# Shaping a minibinder interface with ketosteroid isomerase

The target is bacterial ketosteroid isomerase, an enzyme that shifts a double bond within steroids. The site considered here combines the exposed face of a β-sheet with neighbouring helical turns, a loop rich in proline and glycine, and the C-terminal tail.

Target sequence: MNTIEIATKLVELCKQGKNSEAKALYAADAVSVEAFAPPGGQQEARGLAAIQAKGEWWSANHEIHSASVTGPWPHGDRFIVGFQYDVTNKPSGQRMKMDEVGLFTVKNGKIIREEFFYAGGA

The starting binder has 74 residues: STKEQAKDLMRRIKELRKDIKEGKLTKAQIRKKFKQIAEDFKEYAKKVDPKSPDLQALYFYYRMLRRDVYAALN

Predicted complex (target, then binder):
Amino acid sequence: MNTIEIATKLVELCKQGKNSEAKALYAADAVSVEAFAPPGGQQEARGLAAIQAKGEWWSANHEIHSASVTGPWPHGDRFIVGFQYDVTNKPSGQRMKMDEVGLFTVKNGKIIREEFFYAGGA
Amino acid sequence: STKEQAKDLMRRIKELRKDIKEGKLTKAQIRKKFKQIAEDFKEYAKKVDPKSPDLQALYFYYRMLRRDVYAALN
């Protein structure tokens, strides 16, 4: 699959809430980068198992009221996708609308890197 | 104690968020107060279980603060 095909499929799966299936588009050694380090962790999660574990933990700690996906916007071997969530964080009881952007890098027909951007990231 | 540290950090985060919302602080004051909270949060986070509910709740409030600071400085 080329970059545009991967980007289109990623957006389709994310719109359907099929985030676990979307991981089939990733290389086994893919890296996921947050804008700042989470508690007890690093900005980078290396390898697909670490990426999946991060997503599972996030899902366990949030109630999702609504979600939407925008894009993709391709550029060479990269593309951008927008993510909008309205969630309640279970540990804090706080509700927040999140608006994030992901930059994805493709190599050899697989996503090898994702980077997330959001307000307060710097 | 780590419980006291979490309560202190939560209070300081909520106070800074309120002061930003009310327009009471200069950008320099916001930067200074946020920097101290960020440093203290990092030190607290090293001392506790990453999965603890106290840390997770505090982290979410800290993310909310980071968003408010970004908006106030830009």

Its third helix supplies nearly all the initial contacts, lying across target strand residues Q94, M96, M98 and E100. Each mutant is made from, and compared with, the incumbent, meaning the best design so far. All structures and outcomes express a computational model's view of the interface, and none is a laboratory measurement.

## Helix 3 and its supporting scaffold

The first mutant combines M64I and A72V, and interaction with the target is predicted to be disfavoured. Binder M64 originally rests against target Q94, while binder A72 has no stable partner. The mutant cannot be placed reliably on the target, so its contacts offer no explanation and neither replacement can be blamed alone. Both are discarded.

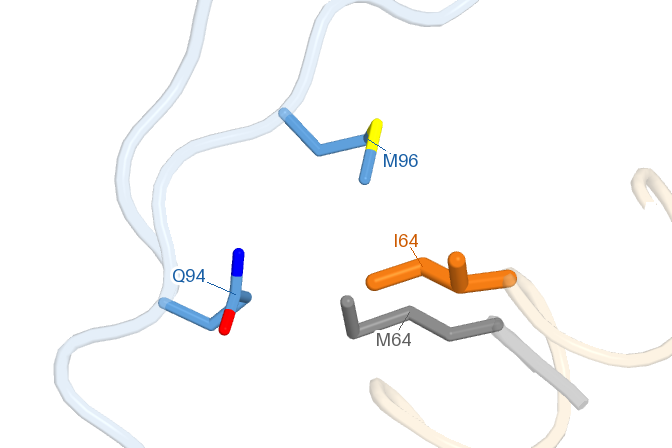
M64I beside target Q94 and M96, with the old side chain in gray, the new one in orange and target residues in blue. In every panel, a dashed line is a polar contact in that particular model; a bond that most other predictions lack is treated as absent in the text.

According to the prediction, the Y61L mutant binds far better than the incumbent, which it replaces. The tyrosine touches target S92 and Q94 and hydrogen-bonds to the latter, whereas leucine keeps only the packing against Q94. Nearby, binder F60 gains target H62 and V87, and binder Q56 reaches target N61, although binder Y59 and Y70 lose contact with target F36 and A119, respectively. The smaller side chain may let the helix settle more closely against the sheet.

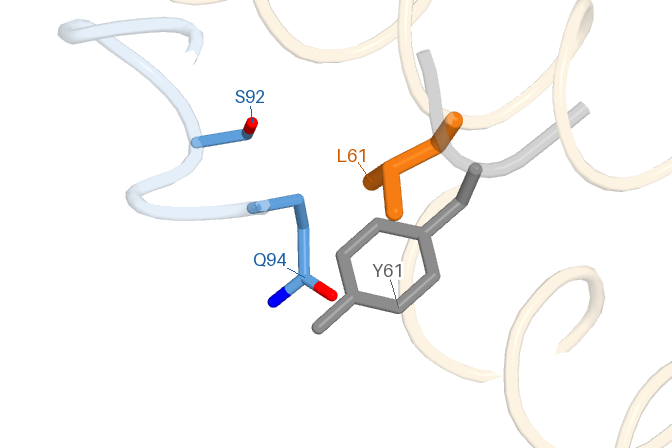
Y61L beside target S92 and Q94.

The E15Q mutant's affinity is estimated to be close to the incumbent's. This position lies on helix 1, and neither side chain engages the target consistently, which probably explains why removing the charge matters little. The binder retains E15.

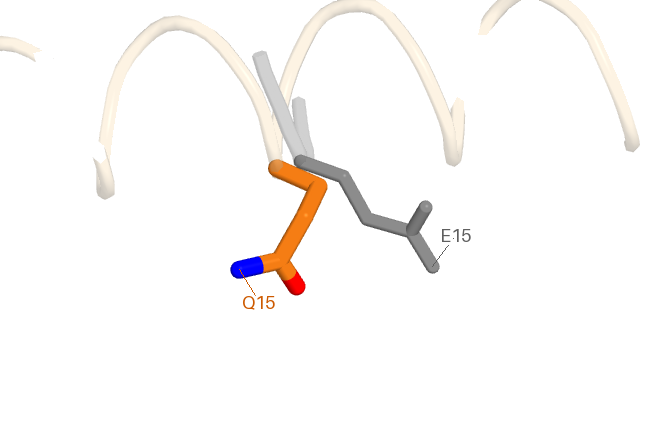
E15Q, with no target residue near enough to be drawn.

## Helix 3 along the sheet and tail

The mutant carrying K51A and R63M is one to drop, with far worse predicted binding. In the incumbent, loop residue K51 leans on target W57. Binder R63 lies against target F36, M98 and Y118 and forms a salt bridge with target E100. The mutant has no dependable bound arrangement, and this pairing cannot separate the effects of the two replacements.

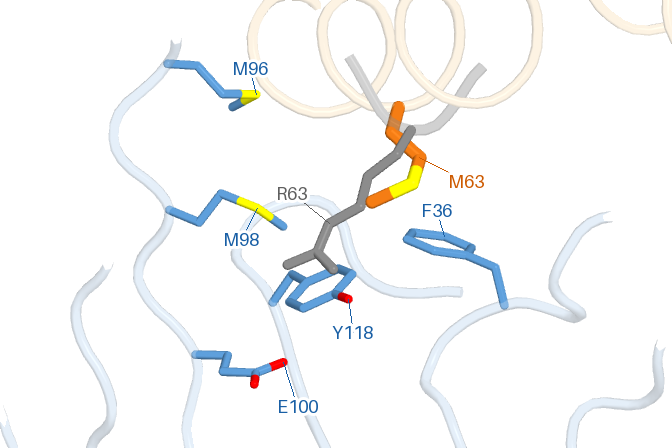
R63M among target F36, M96, M98, E100 and Y118.

Modelled binding after R63F is greatly reduced, and the binder's placement is again uncertain. Phenylalanine might seem suited to aromatic and methionine neighbours, but it cannot pair with target E100. Arginine, which stays, offers both a flexible hydrocarbon stem for packing and a positively charged tip.

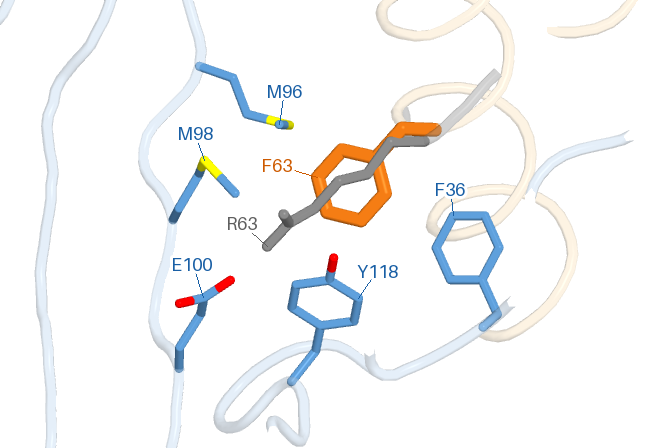
R63F among target F36, M96, M98, E100 and Y118.

With M64S, interaction is expected to be strongly disfavoured. The incumbent's methionine spans target Q94 and M96, whereas serine only grazes M96, and binder F60 also loses target V87. A short polar group apparently cannot cover this stretch of strand, so methionine remains.

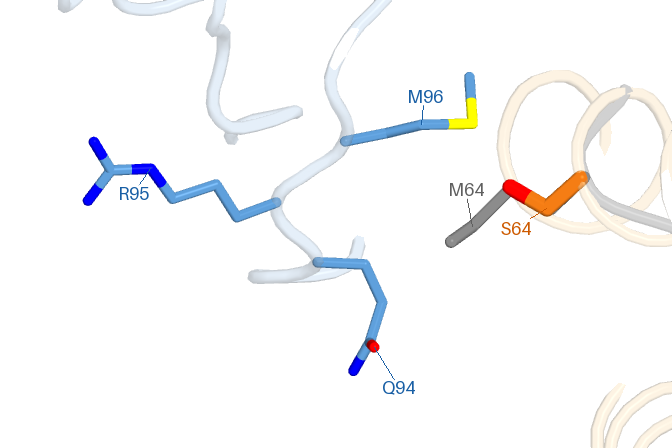
M64S opposite target Q94, R95 and M96.

The prediction has the R67D mutant binding far worse than the incumbent. Arginine extends over target M96 and A119 and hydrogen-bonds to the backbone of target K97. No reliable complex emerges with aspartate, which is rejected. Its short reach and reversed charge are both plausible causes.

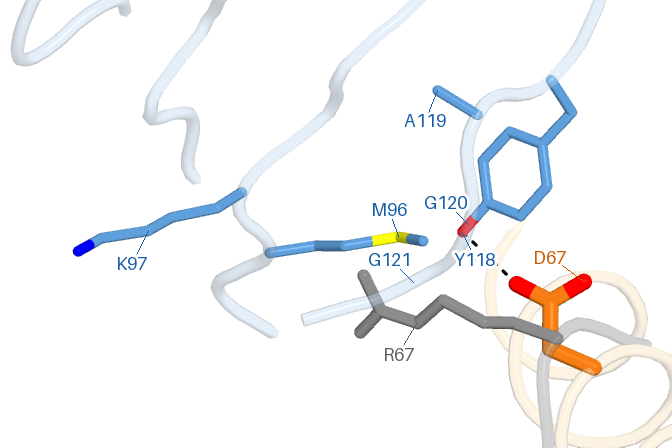
R67D near target M96, K97 and the tail from Y118 to G121.

With Y62F and R66K together, affinity is estimated to be far lower than the incumbent's. Binder Y62 contacts target F36 and P39, but phenylalanine holds neither steadily. Binder R66 meets target F36 and hydrogen-bonds to the backbone of target G120, while lysine merely brushes F36 and the tail. Binder F60 also loses target H62 and M98. Both replacements look conservative, yet the missing hydroxyl, the missing guanidinium group or both may matter. Neither is kept.

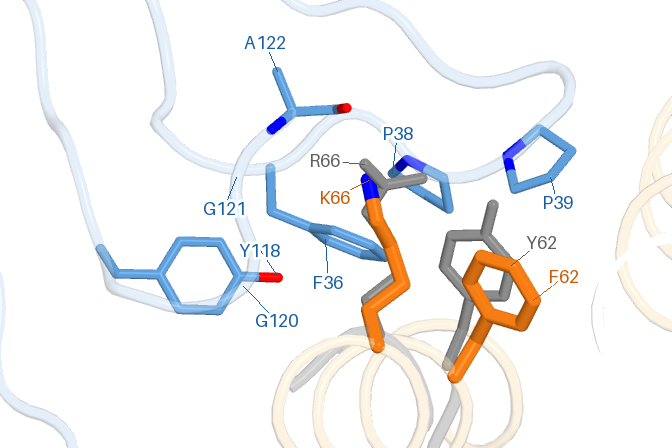
Y62F and R66K near target F36, P38, P39 and tail residues including G120.

## The proline loop and the centre of the site

The A38V mutant is one to keep: it is predicted to bind better and becomes the incumbent. Alanine and valine at this helix 2 position both make only glancing contact with target P39, so the contacts do not explain the gain.

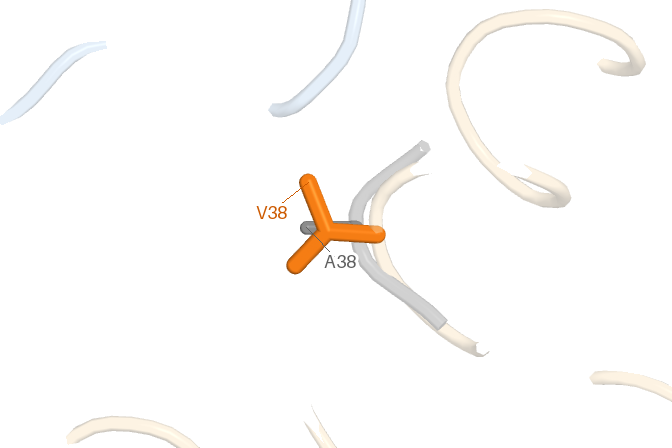
A38V, with no target residue close enough to appear.

Computed binding after R63M alone is greatly reduced. Methionine preserves packing against target F36, M96 and M98 but gives up target Y118 and the salt bridge to target E100. Binder R66 also loses its hydrogen bond to target G120. Taken with R63F, this suggests that hydrophobic contact cannot substitute for the charge pair, and R63 stays.

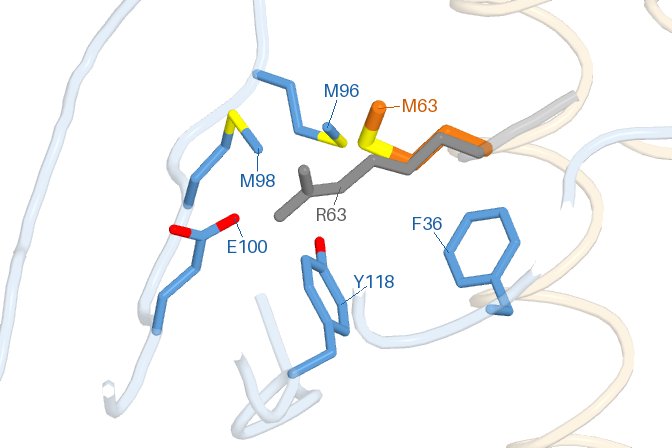
R63M surrounded by target F36, M96, M98, E100 and Y118.

Under F41I, interaction is predicted to be essentially unaffected. Both side chains reach from helix 2 to target P39. Binder V38 and Y59 now pack against that proline, with Y59 hydrogen-bonding to its backbone, but binder Q56 loses target N61 and binder F60 loses target H62. These changes may offset one another, and the incumbent stands.

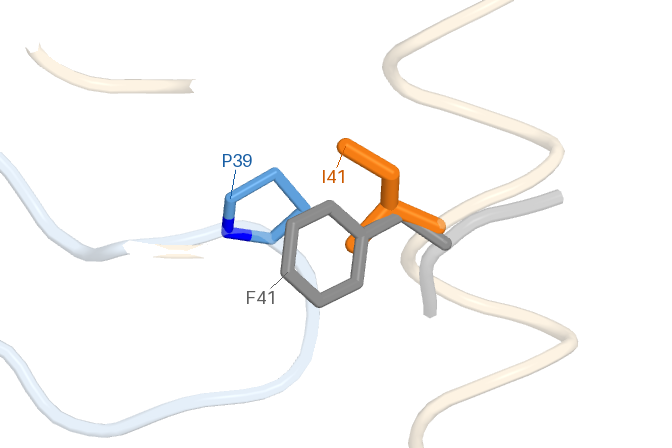
F41I against target P39.

According to the model, the F60T mutant binds far worse than the incumbent. The phenylalanine covers a broad patch formed by target H62, V87, N89, Q94, M96 and M98. Threonine hydrogen-bonds to N89 but retains only N89 and M96 from that patch, and binder R63 and R67 both lose target M96. The new bond seems a poor exchange for burying a large ring, so F60 is retained.

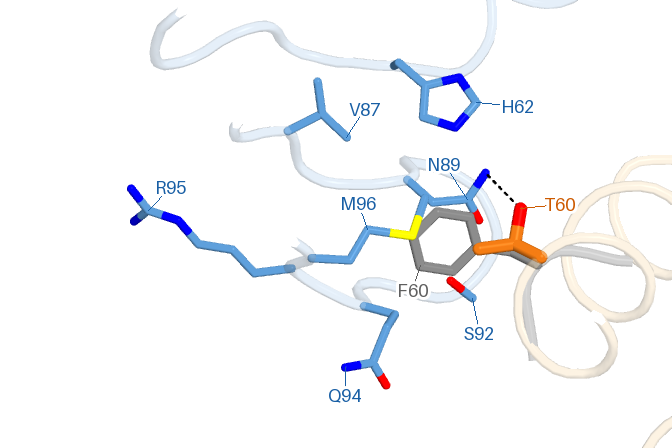
F60T facing target residues including H62, V87, N89, Q94 and M96.

The Y62P mutant's estimated affinity falls far below the incumbent's. Proline gives up the tyrosine's contacts with target F36 and P39, and packing shifts around the target loop, with binder L55 and Y59 meeting P39 as binder K42 leaves it. Lacking a backbone amide hydrogen, proline may also distort helix 3. The tyrosine stays.

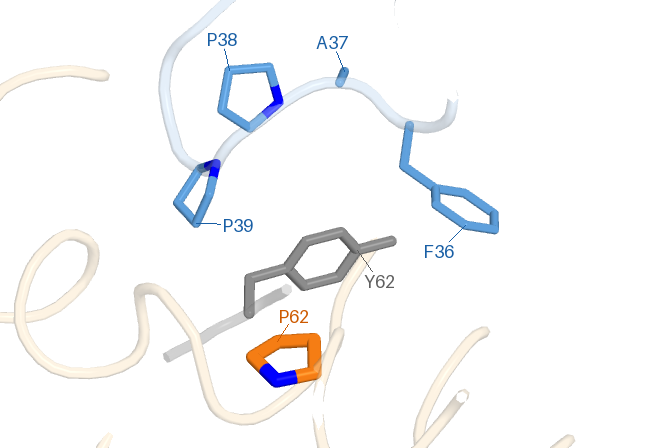
Y62P beside target F36, A37, P38 and P39.

The F41W mutant is dropped, with much weaker binding predicted. Tryptophan still meets target P39, and binder V38 gains packing there, so the contacts leave the loss unexplained. The larger ring may be difficult to accommodate between the binder's helices.

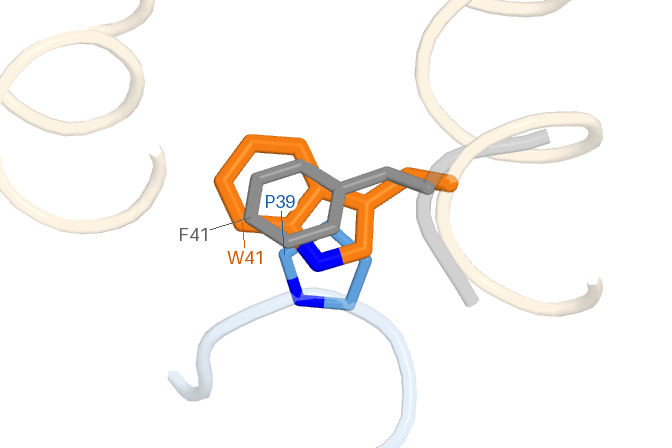
F41W against target P39.

## The start of helix 3 and its neighbours

Predicted binding after Q56F and Y62G is sharply reduced. Binder Q56 touches target N61 and P91, and phenylalanine adds target P39, W57 and H62. Glycine, however, loses the tyrosine's hold on target F36 and P39, while binder F41 and K42 also leave P39. Removing Y62 is a plausible cause, given the other mutants at that position, but Q56F is not tested alone. Neither replacement is carried forward.

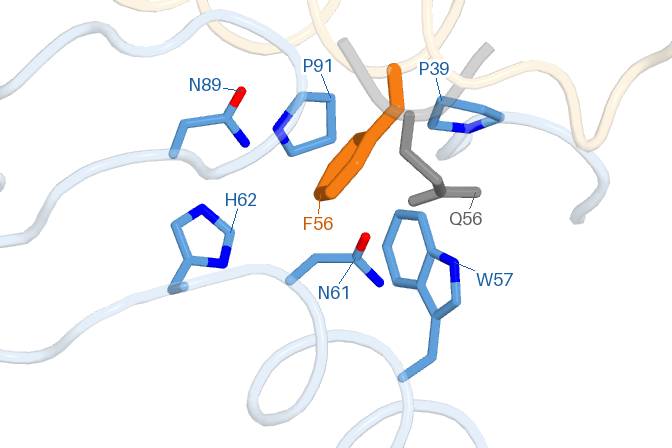
Q56F among target P39, W57, N61, H62, N89 and P91.

With F41L and Q56S, interaction is predicted to be favoured, and both replacements are kept. Leucine maintains contact with target P39, while serine exchanges glutamine's packing for hydrogen bonds to target N61 and N89. Binder V38 closes on target P39, binder Y59 bonds to that proline's backbone, and binder P53 meets target P91, although binder R67 loses its bond to target K97. Similar gains at P39 accompany F41I without benefit, which hints at a role for serine, but neither replacement is isolated.

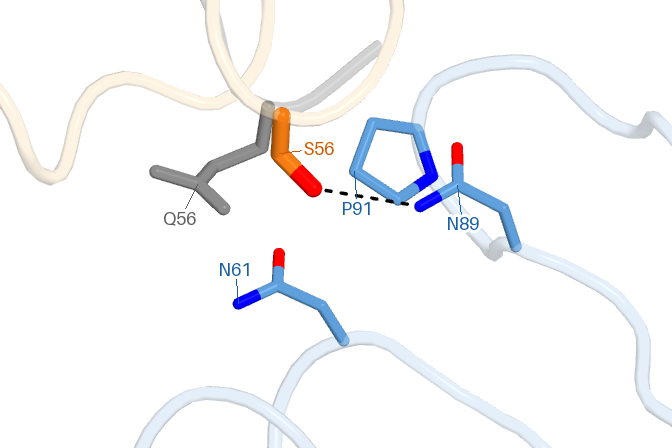
Q56S beside target N61, N89 and P91.

## The interface as a whole

The best design carries A38V, F41L, Q56S and Y61L. It is predicted to bind far better than the starting design, and its interface is modelled with confidence.

Final sequence: STKEQAKDLMRRIKELRKDIKEGKLTKAQIRKKFKQIVEDLKEYAKKVDPKSPDLSALYFLYRMLRRDVYAALN

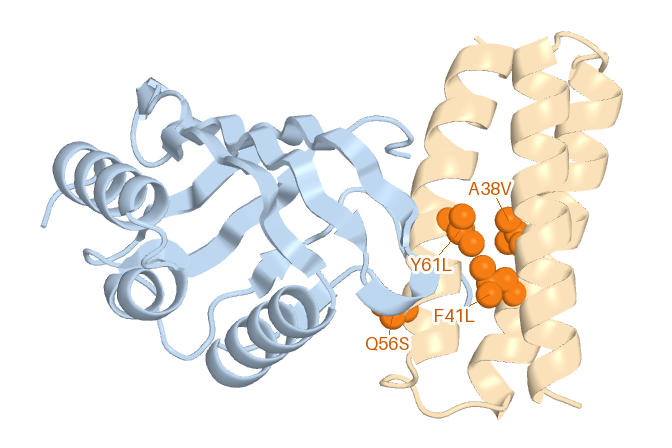
The final complex, with the target in pale blue, the binder in pale orange and side chains that differ from the start as orange spheres.

The predictions favour a helix that lays large side chains across this target's sheet. Binder position 60 calls for an aromatic ring over target V87, M96 and M98, and position 64 for a long nonpolar chain. Arginine is preferred at binder position 63, where it pairs with target E100, and at 67, where it reaches the strand and tail. Leucine suits binder position 61 much better than tyrosine. Binder Y62 and R66 are worth preserving around target F36, although R66 is changed only in combination.

At the edges, the predictions favour moderate hydrophobic side chains near target P39: valine at binder position 38, and leucine at 41 when accompanied by a hydrogen-bonding serine at 56. They argue against tryptophan at 41, proline at 62, small polar residues at 60 or 64, hydrophobic substitutes for the charge at 63, and aspartate at 67.